A binder for this site on the DUF1826 domain-containing protein from Methylosinus has to deal with mixed chemistry. Leucines, a proline and tryptophans share the surface with serines and charged side chains, spread over helix, strand and loop. The problem is to cover the greasy parts without leaving polar groups buried and unpaired.

Target sequence: MLRDEAAAPPSSSARRLMQSRSICLLPRALEPRIAKTLDAMSLARPLRLRVTGAEETLPRALLDALDEAALAPKWLAEWLAKDVMRLARLYREATRAGELRVRLETIDDDACRLFHVDFVRFRLVTTYCGPGTQWIAPGPEADPLAENSIRQLERGWVAIMRGEKAASADLRALPHRSPPIAGTGVERLFLAIDEAPSPSR

The starting design, a helical minibinder of 73 residues: DKEFEKLLKKAKKSYKKVYKLKKKMDENGATGADKKKFEKMFNSLYDMIIKLFFMKPGDPRALKLFAEAEKLL

Structure prediction before any mutation:
């Protein structure tokens, strides 16, 4: 197959769905070899990668940051770069954002254990290792105090979540949190993509 | 299990209805009302498919249904 955007995940679906939803879920499974190798890499060292860039500059910024992190094995680092760039393209096409902020981080505490909403238009998340992001389904019937109202993102699944800057009376920002893992020995390797802050703000 | 199979059957029926509406809109030109009806029906189908994924992650039949539904967007 010739390389083109038609082979990428369907970003037009996400854009259409986000017009009327507070969360868009894009199910996917990580191949078992990739999942196992990600687990081993995450245990070996924490990641704290933060880059920004527009479509033309983000790939180099990301590759430079991953090279500096010296991830092993090298083929996994290459897979990870490609996956993050695929998701960045998905986010950009779904939201029309120009410049993105990408965070790829190891989380081993409960820093974000309280449900909160984001102060951006949209945030894309996926979890490469460990338990995924939790959220409360929107709606007046939802009971945030009931455990069965809490949803959790499956490993590898992608979510695009509406934040306050894209909220309206009919489409509220999505409450979400990191799952509580402090003291369990569990680590999360988590990706977030959102719009880079404007320099004039 | 039984709940998964019931929901899958319901989702397949919903897909057929969404497909027919999309076909009519493509052939006859979509009105604003048609577009709103399609959006509502598609979101209902989408919610059913996501529930199927939570019940059986990675189920091939649910994945196929999702892929077919995405073609309608």

Every structure and outcome here comes from computation, and nothing is measured at the bench. Each mutant is made from the running best and compared with it. At first that is the starting design, which cannot be placed on the target with confidence.

The first mutant changes binder glutamate 39 to aspartate in helix 2 and leucine 73 to lysine at the C-terminus. Neither old residue has a contact that can be trusted. The pair ranks worse and is dropped. Its placement is uncertain too, so contacts offer no explanation.

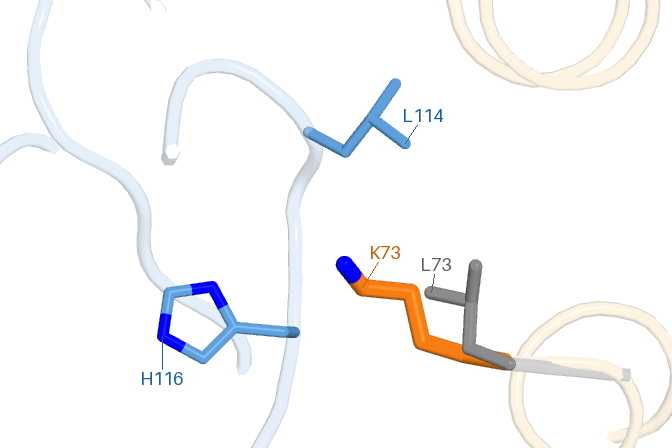
Leucine 73 to lysine near target Leu114 and His116, with the old binder laid onto the new pose (old side chain gray, new one orange, target residues blue). These views use one predicted model apiece and draw its polar contacts as dashes; the discussion ignores those that don't recur across predictions.

Next, in helix 3 of the same unplaced binder, come phenylalanine 66 to histidine and glutamate 70 to aspartate. This mutant ranks better and becomes the running best. It has a well-defined pose: His66 hydrogen-bonds to the backbone of target Leu25 and rests against target Pro27, while Asp70 hydrogen-bonds to target Ser13. Histidine plausibly helps by combining a flat ring with a polar nitrogen, but this comparison cannot separate the two mutations.

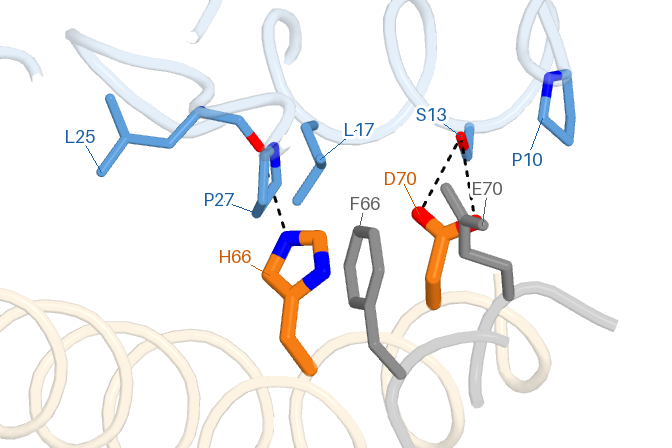
Phenylalanine 66 to histidine and glutamate 70 to aspartate, with target Ser13, Leu17, Leu25 and Pro27.

Binder Tyr46, in helix 2, lies against target Leu17 and Arg21 and, like His66, hydrogen-bonds to the target's Leu25 backbone. Changing tyrosine 46 to arginine and histidine 66 to tyrosine gives a mutant that ranks far worse, with no reliable pose. Disturbing both partners of that backbone at once is a likely cause.

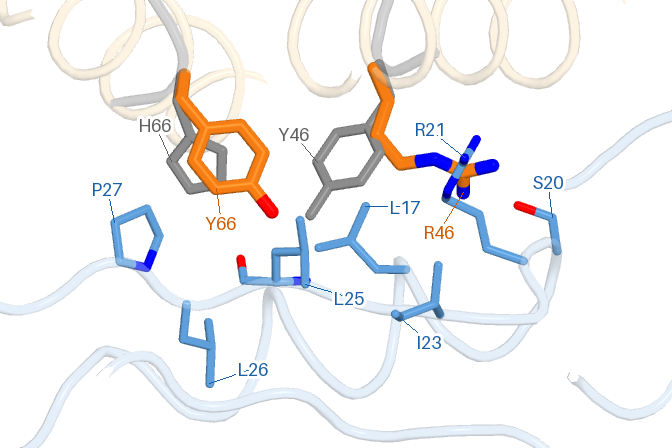
Tyrosine 46 to arginine and histidine 66 to tyrosine, laid onto the earlier pose near target Leu17, Arg21, Leu25 and Pro27.

Another mutant pairs histidine 66 to arginine with leucine 73 to lysine. The histidine touches target Leu25 and Pro27; the leucine nestles among target Ser13, Arg16 and Leu17, its backbone hydrogen-bonded to Arg16. The result ranks far worse and cannot be docked confidently. Long, positive side chains may fit poorly here, and the lysine would sit near the like charge of Arg16.

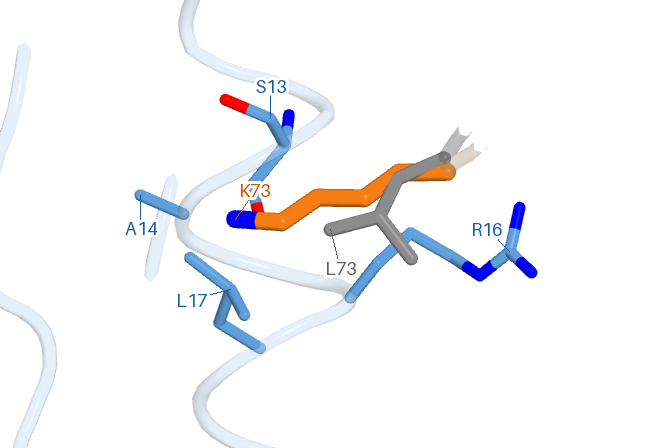
Leucine 73 to lysine, laid onto the earlier pose beside target Ser13, Arg16 and Leu17.

Binder Asn43, in helix 2, hydrogen-bonds to target Ser20 and Arg21, and its backbone bonds to Arg21 as well. Asparagine 43 to tyrosine is tried with histidine 66 to glutamate, at the contact with target Leu25 and Pro27. Together they rank far worse, and the placement becomes uncertain. Tyrosine may be too large for the asparagine's network, while glutamate has no ring and normally cannot donate a hydrogen bond.

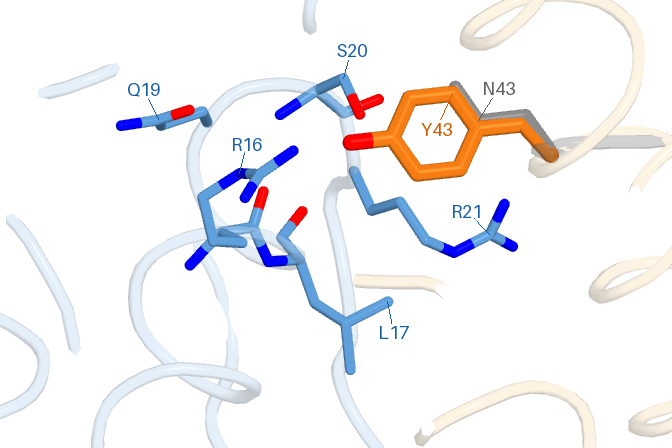
Asparagine 43 to tyrosine, overlaid on the earlier pose near target Ser20 and Arg21.

The next mutations are phenylalanine 54 to tyrosine, where helix 2 leans on target Arg151, and aspartate 70 to asparagine, at the hydrogen bond to target Ser13. The ranking is about the same, so neither is kept. Tyr54 still meets Arg151, and Asn70 touches Ser13 without the hydrogen bond, which suggests that bond matters little.

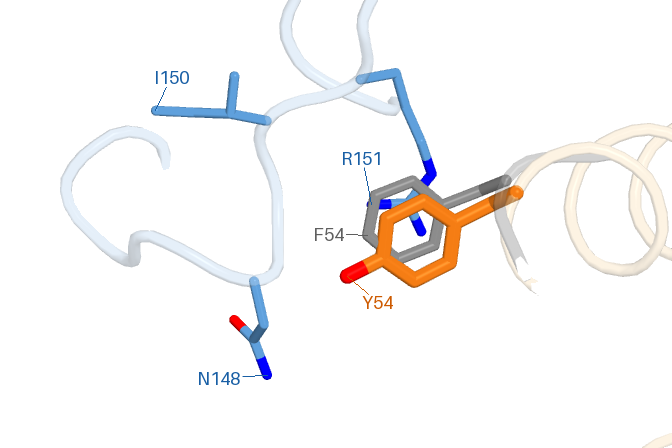
Phenylalanine 54 to tyrosine, with target Asn148, Ile150 and Arg151.

Asparagine 43 to tyrosine is then combined with phenylalanine 54 to tyrosine, replacing the partner of target Ser20 and Arg21 and that of target Arg151. This one ranks far worse and has no dependable pose. Since Tyr54 is tolerated in the previous mutant, suspicion falls on Tyr43.

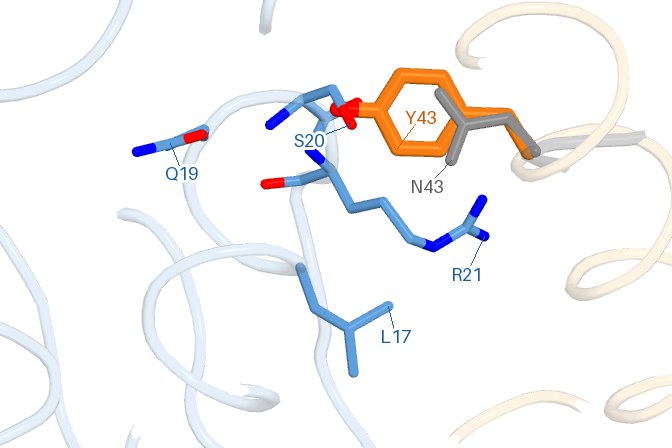
Asparagine 43 to tyrosine, laid onto the earlier pose with target Leu17, Gln19, Ser20 and Arg21.

Binder Phe42 presses on target Leu17, next door to Asn43 and its hydrogen bonds. With phenylalanine 42 to tyrosine and asparagine 43 to tyrosine, the design ranks far worse. Again the pose is unresolved. Losing the asparagine could be enough, so the effect of the extra hydroxyl at 42 remains unknown.

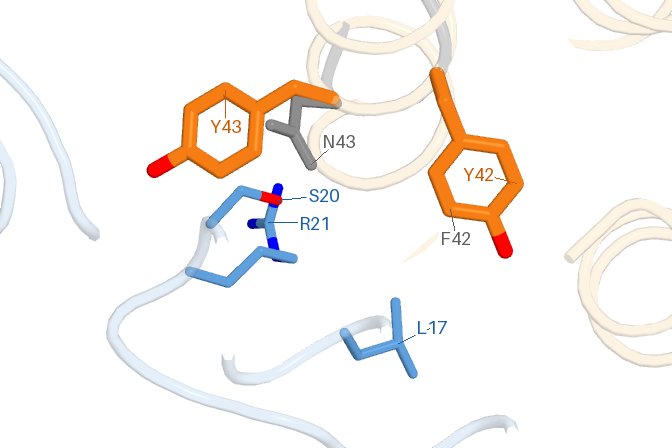
Phenylalanine 42 to tyrosine and asparagine 43 to tyrosine, overlaid on the earlier pose by target Leu17, Ser20 and Arg21.

Asparagine 43 to aspartate and tyrosine 46 to methionine alter two residues that both touch target Arg21. The mutant ranks far worse, leaving no trustworthy contacts to inspect. An acid beside an arginine looks attractive, but aspartate gives up the amide's hydrogen-bond donor, and methionine has no hydroxyl for the target's Leu25 backbone. Either loss could be responsible.

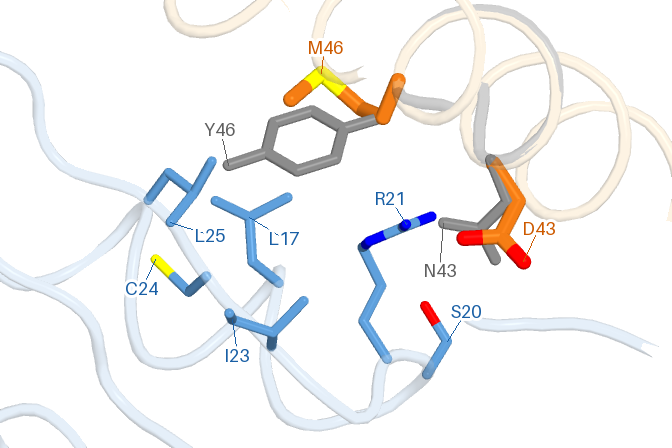
Asparagine 43 to aspartate and tyrosine 46 to methionine, laid onto the earlier pose near target Ser20, Arg21 and Leu25.

Phenylalanine 42 to isoleucine, on its own, replaces the ring lying on target Leu17. It ranks far worse, and the binder no longer settles convincingly. Hydrophobicity alone is apparently insufficient: isoleucine has less reach, and its beta-branching suits a helix less well.

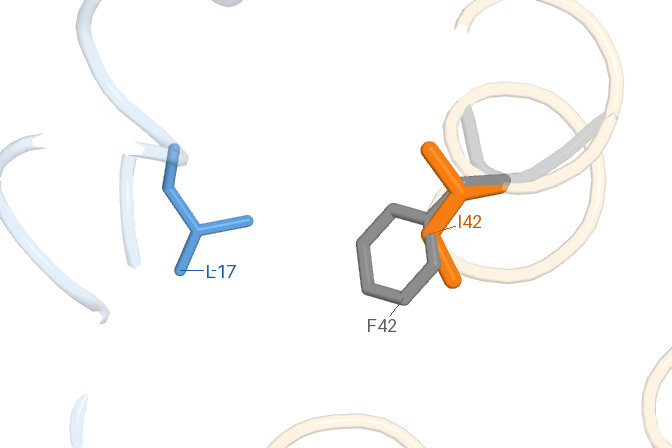
Phenylalanine 42 to isoleucine, laid onto the earlier pose beside target Leu17.

Further along helix 2, binder Lys51 only grazes target Arg151. Changing lysine 51 to glutamate ranks better and gives the new running best. Glu51 forms a salt bridge with Arg151, so the gain probably comes from replacing a like charge with an opposite one.

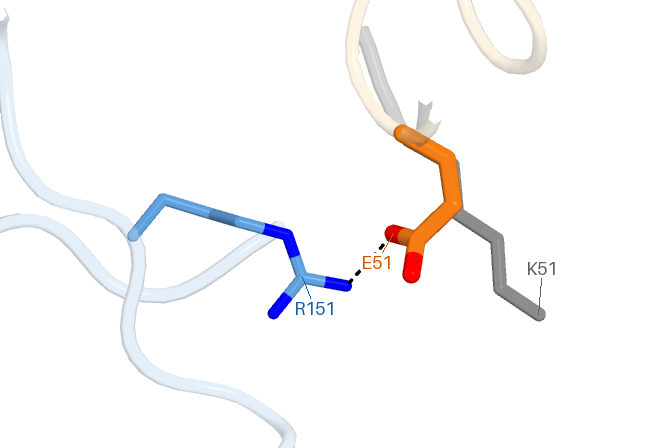
Lysine 51 to glutamate, with target Arg151.

Leucine 73 to tyrosine enlarges the residue that sits among target Ser13, Arg16 and Leu17. The mutant ranks worse. Tyr73 loses Ser13 but hydrogen-bonds to target Ser20, and binder Glu39 gains a salt bridge to Arg16. Meanwhile Ser20 loses its contact with Glu39 and its hydrogen bond with binder Asn43. The new interactions seem to displace more useful ones.

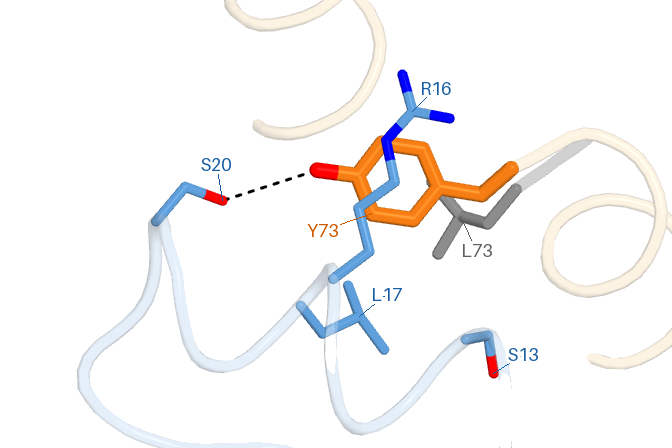
Leucine 73 to tyrosine, with target Ser13, Arg16, Leu17 and Ser20.

Phenylalanine 54 to lysine swaps the ring against target Arg151 for a charged chain, and ranks worse. The pose shifts, bringing Lys54 onto target Trp157 and binder Ile50 onto target Pro27 and Trp157. The Glu51 salt bridge disappears, as do binder Pro57's contact with target Glu154 and the bond from Asn43's backbone to target Arg21. Repulsion between the lysine and Arg151 may drive the move.

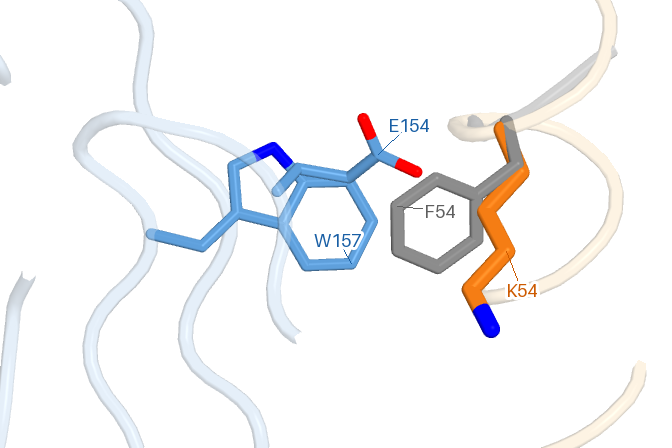
Phenylalanine 54 to lysine near target Glu154 and Trp157, with the old binder laid onto the new pose.

In helix 1, lysine 22 to serine removes a positive charge close to target Arg16. The ranking is essentially unchanged, and the lysine stays. Ser22 makes no consistent target contact; presumably the flexible lysine pays little for the repulsion.

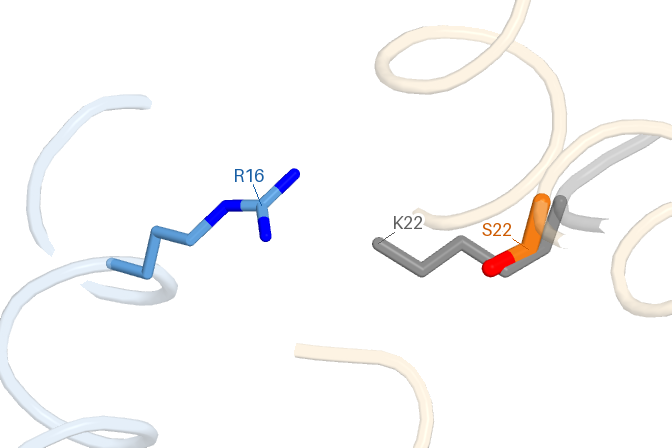
Lysine 22 to serine, with target Arg16.

Phenylalanine 54 to alanine trims the side chain on target Arg151, while aspartate 70 to glutamate restores the starting residue at the hydrogen bond to target Ser13. This mutant ranks better, and both mutations are kept. Ala54 still touches Arg151, and Glu70 rests on Ser13 without the hydrogen bond. Both new residues favor helices, which may help, but the contacts do not explain the gain and neither mutation can take sole credit.

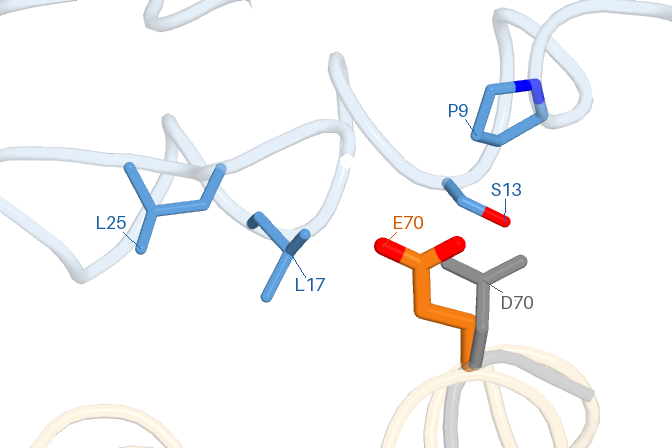
Aspartate 70 to glutamate, with target Pro9, Ser13, Leu17 and Leu25.

That mutant is the overall best. It ranks far better than the start, has a confidently predicted interface, and differs by lysine 51 to glutamate, phenylalanine 54 to alanine and phenylalanine 66 to histidine.

Final sequence: DKEFEKLLKKAKKSYKKVYKLKKKMDENGATGADKKKFEKMFNSLYDMIIELFAMKPGDPRALKLHAEAEKLL

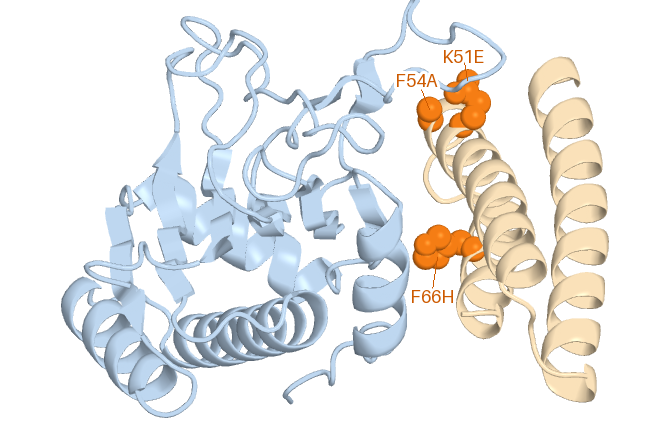
The final complex, with the target pale blue, the binder pale orange and side chains that differ from the start as orange spheres.

For this target, the predictions favor a binder with phenylalanine at 42 against target Leu17, asparagine at 43 bonding to target Ser20 and Arg21, and two polar rings, Tyr46 and His66, bonding to the target's Leu25 backbone. Of these, only Phe42 is tested alone. Acids at binder positions 47 and 51 pair with target Arg21 and Arg151. Binder Phe53 and Leu63 cover target Pro27 and Trp157, and leucine is the preferred choice at 73, beside target Arg16 and Leu17.

Binder positions 22 and 70 look permissive, and 54 needs no ring. The rankings argue against lysine at 54 or 51 near target Arg151, isoleucine at 42, tyrosine at 43 or 73, and combinations that replace Tyr46 or His66.